# Fitting an antibody Fv to a helix of Dtur_1444

The binder covers a short helix near the C-terminus of its target, together with the flanking loops and an arginine from a nearby strand. The target is Dtur_1444, a putative regulatory protein from Dictyoglomus turgidum, and the binder is an antibody Fv. Every structure here is computed rather than measured, as is every verdict on whether binding rises, falls or holds.

Target: MKLINIGFGNMVVSSRIVAIISPDSAPIKRFLSDAKTRNELIDATYGRKTRAVLVLDSGHIVLSALHPETIAARIEGGDKEEESS

Starting Fv: VH: EVQLQESGPSLVKPSQTLSLTCSVTGDSVTSRTWSWIRKFPGNKLEYMGYIRRSGIIYYHPSLKSRISITRDTSKNQYYLQLNSVTTEDTATYYCARGTGYYWGQGTSVTVSS VL: DIVLTQSPATLSVTPGDSVSLSCRASQSDVEDLHWYQQKSHESPRLLIKYITQSASGIPSRFSGSGSGTDFTLSINSVETEDFGMYFCQQQYGKLITFGGGTKLEIK

A model of the two together, with the target as the first chain:
Amino acid sequence: MKLINIGFGNMVVSSRIVAIISPDSAPIKRFLSDAKTRNELIDATYGRKTRAVLVLDSGHIVLSALHPETIAARIEGGDKEEESS
Amino acid sequence: EVQLQESGPSLVKPSQTLSLTCSVTGDSVTSRTWSWIRKFPGNKLEYMGYIRRSGIIYYHPSLKSRISITRDTSKNQYYLQLNSVTTEDTATYYCARGTGYYWGQGTSVTVSS
Amino acid sequence: DIVLTQSPATLSVTPGDSVSLSCRASQSDVEDLHWYQQKSHESPRLLIKYITQSASGIPSRFSGSGSGTDFTLSINSVETEDFGMYFCQQQYGKLITFGGGTKLEIK
């Protein structure tokens, strides 16, 4: 199990992320509104601009202020290297 | 155990195209992001660009008009092409996984007439 | 562009000294910051990732700290094997840049 930081000390299990999406379209905004209505939207931006939308295999949506490319790099950086204590 | 090995010419004339190959073993060229980084005389490092596992490519803006990064999945290699080189492109060129999680040995390239 | 300014450019020390190497970003928007070590005739290696996390196999005398625009690599009790170049690297989305480096050399 590999945790990645998605901003402000919030962690997500990397293997549970199905997609990392940019929030820049009207269909995505509707998708987020629907998830919020179901209490499945987790806002981890701390009031900063949303830059990435993480879709989890549970159906939950997590918003991050980090760029999608940064999150993808963090996922790759953890796949074959154990964290040192 | 991932290994990266750069290969190509050590000397290129100005205005020509520099072409380098990175051979990857112990990992797949389609399973990670793979990058090119160079170190100039004087120990300055420049991140040149990458190719993602999906095939999406990024180039540093200062190189965008001259650089090409490609891959060949059957050979498990990826490539750097830098057009219209000048003496200012003289550097040690490295292939790397990700932003620099593993580095190749580097290959020294001199641009000179 | 985010510029990383490393200081000092050269740091001359005696083995056993403790030192701090500075990396200063031109903007506070740095998302990730990493440190690399490069010894003579070797390729760079990842030393510290994500500001504070040691890469695999890195001695505990190396530690990283910082936030915002100011980042520090600390070496507690420098050993003779530690001499070489040290580079910081930042990521902000697609933008990845390196600092100018600090040369750690024997006094």
């Amino acid at each position: 199990m590999k945790l990645i930081n998605i901003g402000f000390g919030n962690m997500v299990v990397s293997s549970r992320i199905v997609a990392i999406i940019s929030p820049d379209s009207a269909p995505i905004k509707r998708f987020l509104s629907d998830a919020k209505t179901r209490n499945e939207l987790i806002d981890a931006t701390y009031g900063r601009k949303t830059r990435a939308v993480l879709v989890l295999d549970s159906g939950h949506i997590v918003l991050s202020a980090l760029h999608p490319e940064t999150i993808a790099a963090r996922i790759e950086g953890g796949d074959k290297e154990e964290e040192s204590s | 155990e991932v290994q990266l090995q750069e290969s190509g010419p050590s000397l290129v004339k100005p205005s020509q195209t520099l072409s380098l190959t990175c051979s990857v073993t112990g990992d797949s060229v389609t399973s990670r992001t793979w990058s090119w980084i160079r170190k100039f005389p004087g120990n300055k490092l420049e991140y040149m660009g990458y190719i993602r596992r999906s095939g999406i490519i990024y180039y540093h803006p200062s190189l965008k008009s001259r650089i090409s990064i490609t891959r060949d999945t059957s050979k498990n290699q990826y490539y750097l092409q830098l057009n219209s080189v000048t003496t200012e492109d003289t550097a040690t060129y490295y292939c790397a996984r990700g932003t620099g999680y593993y580095w190749g040995q580097g290959t020294s390239v001199t641009v000179s007439s | 562009d985010i510029v990383l300014t490393q200081s000092p450019a050269t740091l001359s020390v005696t083995p056993g000294d403790s030192v701090s190497l500075s990396c200063r970003a031109s903007q506070s928007d740095v998302e990730d910051l990493h440190w690399y070590q490069q010894k003579s005739h070797e390729s760079p290696r990842l030393l510290i990732k994500y500001i504070t996390q040691s890469a695999s196999g890195i001695p505990s005398r190396f530690s990283g700290s910082g936030s915002g625009t100011d980042f520090t690599l600390s070496i507690n009790s420098v050993e003779t094997e530690d001499f070489g170049m040290y580079f910081c690297q930042q990521q902000y989305g697609k933008l990845i840049t390196f600092g100018g480096g600090t040369k750690l050399e024997i006094k």

Binder residues carry H: or L: for the heavy or light chain, and target residues have no prefix. Numbering runs sequentially along each chain. Each mutant is compared with its parent, the best design so far.

## H:G26M/H:T33R

Swap in H:G26M/H:T33R and the Fv ends up a much weaker predicted binder. In the parent, H:T33 of CDR-H1 hydrogen-bonds to E76 through both backbone and side chain, while H:G26 has no stable contact. The mutant cannot be placed reliably. I suspect arginine is too long to substitute for the threonine hydroxyl, though losing the glycine may also disturb the loop.

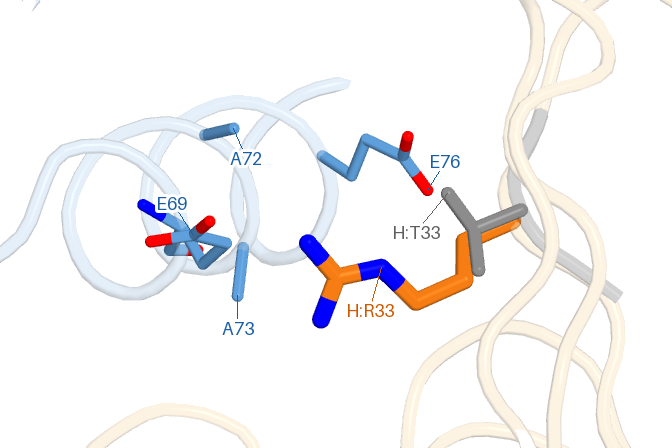
H:T33R overlaid on the parent's pose near E69, A72, A73 and E76, with the old side chain gray, the new one orange and target residues blue. Here and below, any dashes link polar atoms that lie close in one sampled model; the discussion ignores those that don't recur across predictions.

## H:S31D/H:R52W

Predicted affinity for H:S31D/H:R52W is improved. H:R52 in CDR-H2 only grazes E69, whereas the tryptophan rests against A72, and L:Q91 gains a hydrogen bond to the E69 backbone. Neither residue at H:31 makes a lasting contact. An aromatic ring covering an alanine methyl is the likelier explanation, and both replacements go forward.

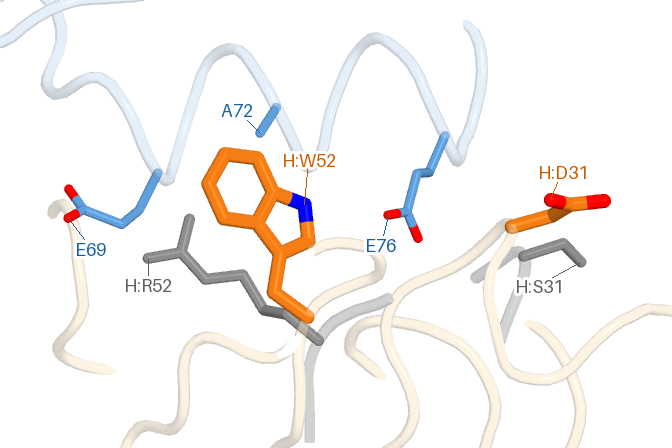
H:R52W and H:S31D with E69, A72 and E76.

## H:Y50H/L:G93N

The Fv with H:Y50H/L:G93N should bind far less avidly than the parent. There, H:Y50 just brushes E69 and the backbone of L:G93, in CDR-L3, hydrogen-bonds to T70. No convincing complex emerges for the mutant, so crowding by the asparagine is only a guess.

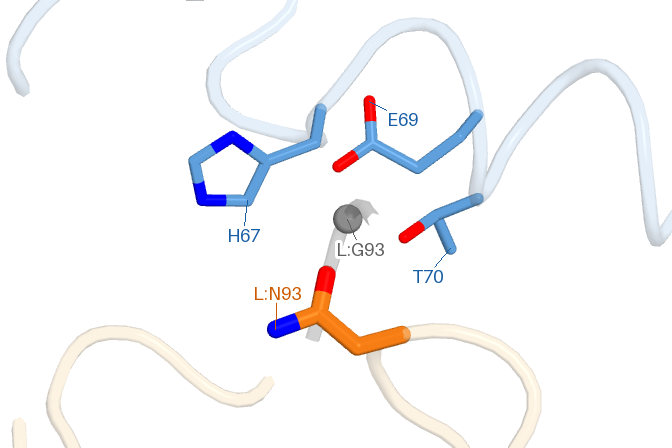
L:G93N with H67, E69 and T70.

## L:Q53E/L:Q91R

My read on L:Q53E/L:Q91R is a predicted gain in affinity. L:91 gives up its hydrogen bond to the E69 backbone and lays the arginine against T70 and A73, while L:53 in CDR-L2 loses a marginal touch on D79. The Fv shifts, bringing H:W52 onto A73 and H:E1 onto S85. The arginine forms no salt bridge, so any benefit from it probably comes from its long stem lying on the helix. This mutant becomes the parent.

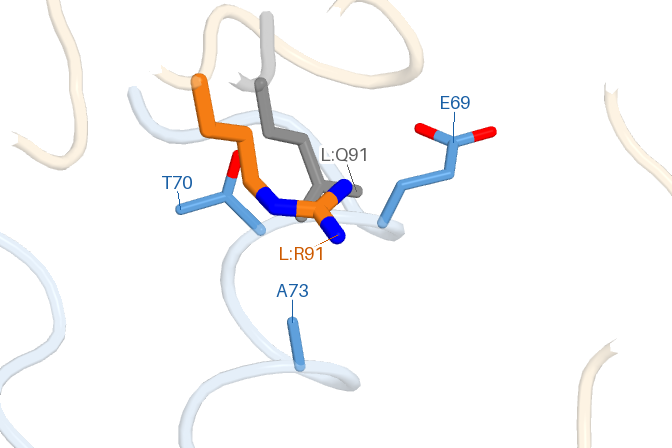
L:Q91R with E69, T70 and A73.

## L:E31Q/L:K94H

Swap in L:E31Q/L:K94H and modelled binding ends up much weaker. L:E31 in CDR-L1 normally nestles against L66, H67 and T70, hydrogen-bonding to T70 and to both the backbone and side chain of H67, while its own backbone bonds to R74. L:K94 lies against E69. The mutant has no dependable pose. Glutamine keeps the shape but loses the charge and turns an acceptor into a donor, which may upset this network.

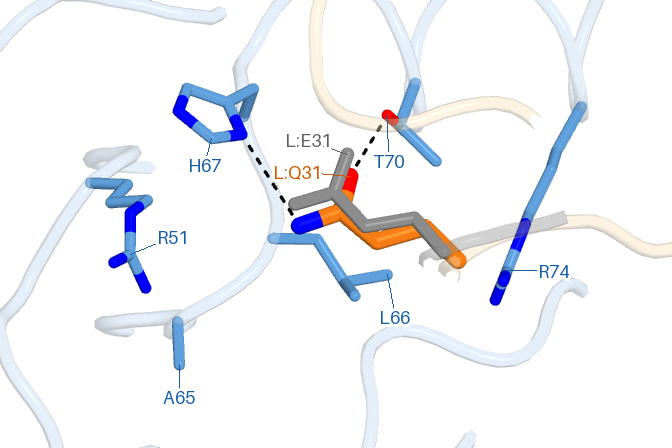
L:E31Q with R51, L66, H67, T70 and R74.

## H:T33N/L:D32T

Computed affinity for H:T33N/L:D32T is badly compromised. The hydrogen bonds from H:T33 to E76 and the salt bridge from L:D32 to R74 dwindle to glancing contacts. H:Y101 also leaves G77, and L:G93 loses its bond to T70. H:W52 now reaches E76, apparently poor compensation for losing polar anchors on both chains.

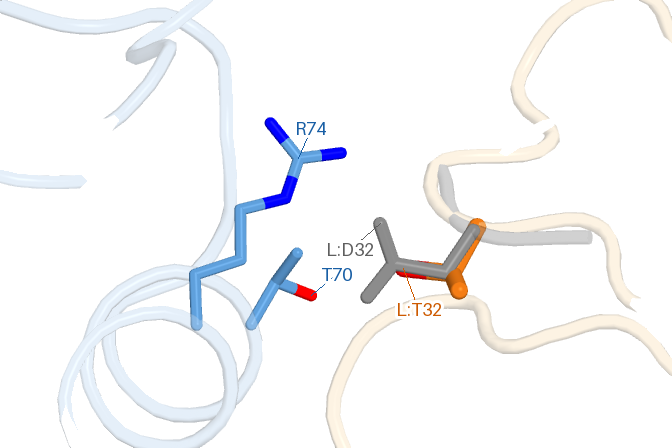
L:D32T with T70 and R74.

## L:E31L/L:G93T

With L:E31L/L:G93T, the Fv is expected to bind far less avidly than the parent. Its placement is uncertain, but leucine cannot reproduce the glutamate's side-chain bonds to H67 and T70. A branched threonine may also strain the backbone through which L:G93 holds T70.

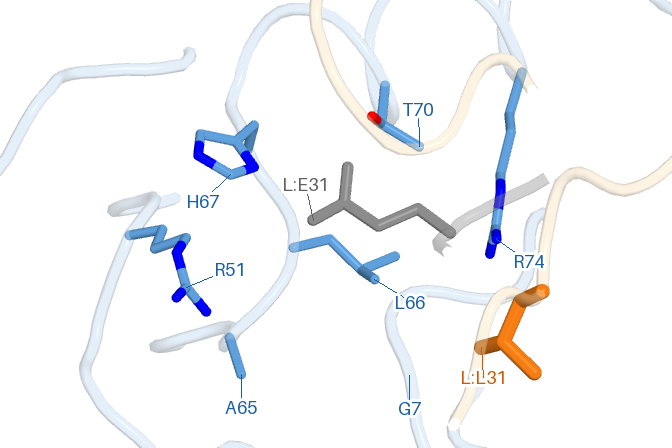
L:E31L overlaid on the parent's pose near L66, H67, T70 and R74.

## L:G93S/L:K94R

I read L:G93S/L:K94R as a predicted loss in affinity. The serine keeps the backbone bond to T70, touches H67 and hydrogen-bonds to E69. The arginine stays against E69, like the lysine, and adds a salt bridge. These richer contacts do not explain the loss, and the parent stands.

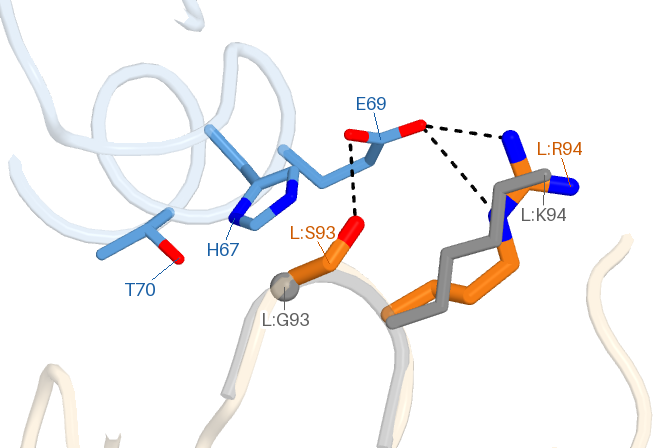
L:G93S and L:K94R with H67, E69 and T70.

## L:E31I/L:Y92D

Put in L:E31I/L:Y92D and the prediction is a much weaker binder. In the parent, both residues lean on H67, and L:Y92 hydrogen-bonds to R51 on the strand. With no trustworthy model of the mutant complex, I infer that removing both the glutamate's carboxylate and the tyrosine ring leaves H67 poorly held.

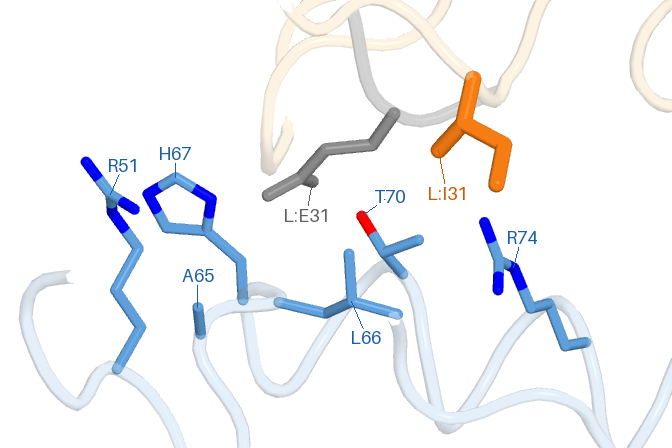
L:E31I superposed on the parent's pose near R51, L66, H67 and T70.

## L:D32Y/L:R91A

Expected affinity for L:D32Y/L:R91A is severely compromised. The mutant finds no well-defined position on the target. Tyrosine cannot form the aspartate's salt bridge with R74, and alanine is probably too short to cover T70 and A73. Either loss could be responsible.

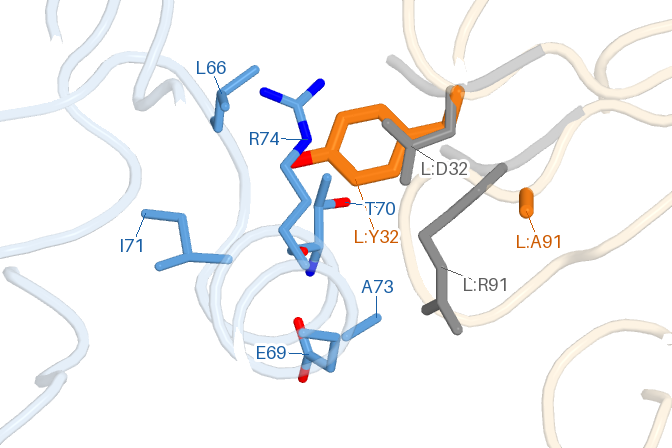
L:D32Y and L:R91A overlaid on the parent's pose near T70, A73 and R74.

## H:Y102M/L:A55G

The Fv with H:Y102M/L:A55G is predicted to bind about as avidly as the parent. Neither position engages the target consistently, before or after. H:E1 slips off S85, which suggests that this contact matters little. The replacements are not kept.

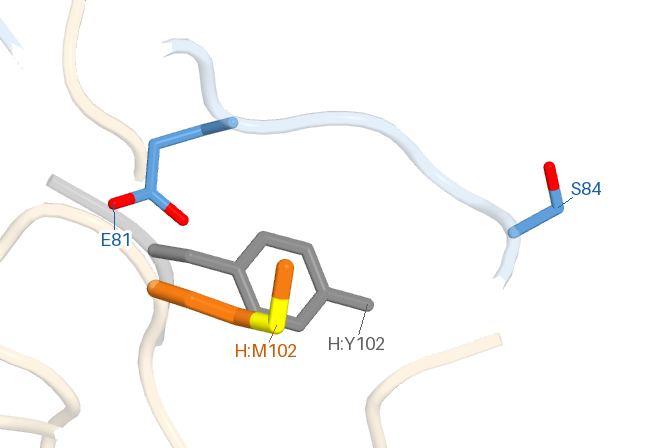
H:Y102M with E81 and S84.

## H:D31S/L:K94F

My read on H:D31S/L:K94F is a large loss in computed affinity. Phenylalanine still lies against E69, and H:31, back to serine, still has no stable contact. However, L:Y92 loses its bond to R51 and H:E1 leaves S85. A nonpolar ring plausibly suits the acidic E69 less than lysine does, although the reversion may contribute.

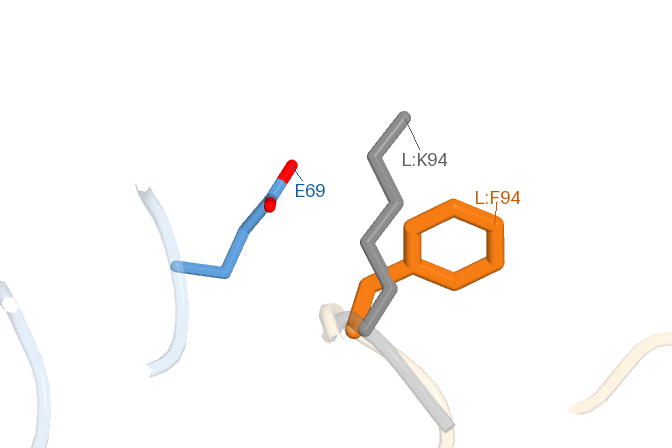
L:K94F with E69.

## H:R97K/L:K94Y

Swap in H:R97K/L:K94Y and predicted binding ends up weaker. H:R97 in CDR-H3 skims K80 through E83, a touch that lysine does not sustain. Tyrosine at L:94 remains against E69, but H:W52 loses A73 and H:E1 loses S85. Again an aromatic ring may be a poorer neighbour for E69, though its effect is not isolated.

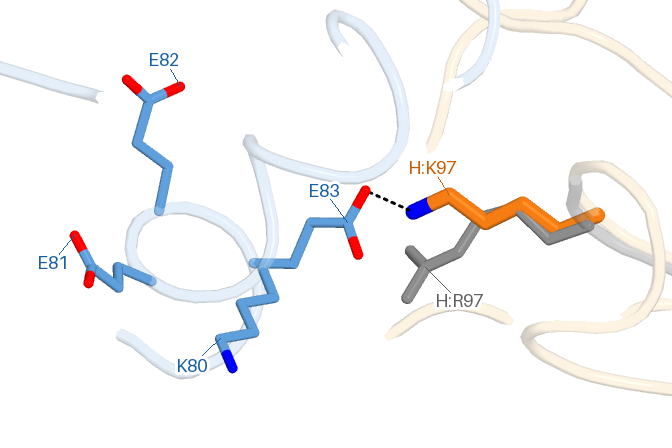
H:R97K with K80, E81, E82 and E83.

## H:W52L/L:E31F

Modelled affinity for H:W52L/L:E31F is heavily compromised. No reliable pose results. Leucine offers A72 and A73 less surface than tryptophan, and phenylalanine puts nonpolar bulk where the glutamate bonds to H67 and T70. I suspect the latter more, since every mutant that replaces L:E31 fares badly.

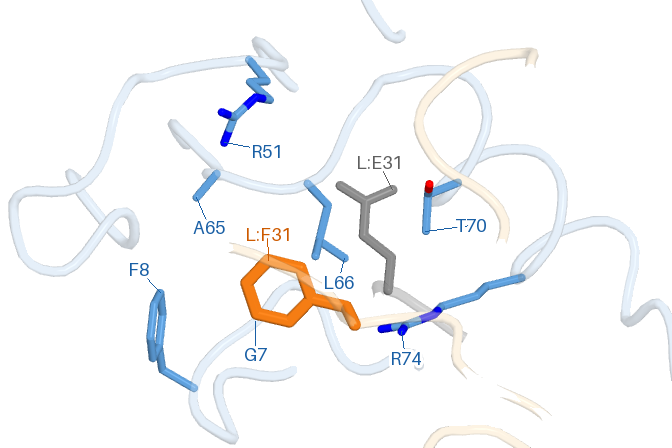
L:E31F with R51, L66, T70 and R74.

## H:V29D/H:G98A

With H:V29D/H:G98A, the Fv is expected to bind more avidly than the parent. Neither original residue has a stable contact, and nor does H:D29. The new alanine in CDR-H3 just reaches E76, and H:T33 now presses against E76 as well as bonding to it, while H:W52 leaves A73 and H:E1 leaves S85. The heavy-chain loops may settle more snugly around E76, though the contacts give only a partial explanation. Both replacements are kept.

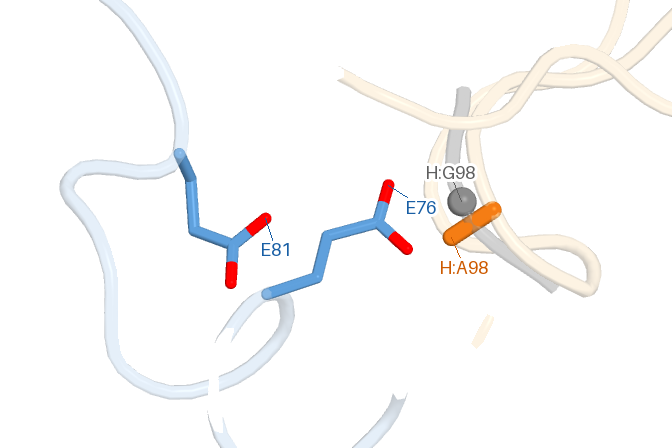
H:G98A with E76 and E81.

## The resulting design and what the target wants

The best design carries H:V29D/H:S31D/H:R52W/H:G98A and L:Q53E/L:Q91R. It is predicted to bind far better than the starting Fv, with a confidently modelled interface.

Final Fv: VH: EVQLQESGPSLVKPSQTLSLTCSVTGDSDTDRTWSWIRKFPGNKLEYMGYIWRSGIIYYHPSLKSRISITRDTSKNQYYLQLNSVTTEDTATYYCARATGYYWGQGTSVTVSS VL: DIVLTQSPATLSVTPGDSVSLSCRASQSDVEDLHWYQQKSHESPRLLIKYITESASGIPSRFSGSGSGTDFTLSINSVETEDFGMYFCQQRYGKLITFGGGTKLEIK

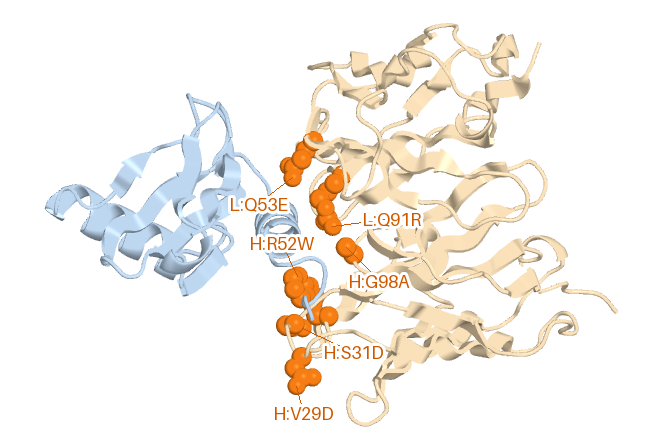
The whole final complex, with the target pale blue, the binder pale orange and side chains that differ from the start as orange spheres.

The predictions favor compact polar anchors along the helix: glutamate at L:31 for H67 and T70, aspartate at L:32 for R74, and threonine at H:33 for E76. Between them, the helix's small side chains appear to welcome large partners, with tryptophan at H:52 over A72 and arginine at L:91 across T70 and A73.

At one end of this patch, the favored CDR-L3 keeps L:Y92 for R51 and H67, glycine at L:93, and lysine at L:94 beside E69. Toward the other, L:Y50 rests on R74, H:Y101 covers G77, H:R32 bonds to the E76 backbone, and the framework residue L:K49 forms a salt bridge with E81.

Because replacements come in pairs, each single-residue preference is an inference. Still, the predictions argue against neutralizing L:E31 or L:D32, replacing H:T33, enlarging L:G93 or making L:94 aromatic. They favor leaving those positions intact and improving the packing around them.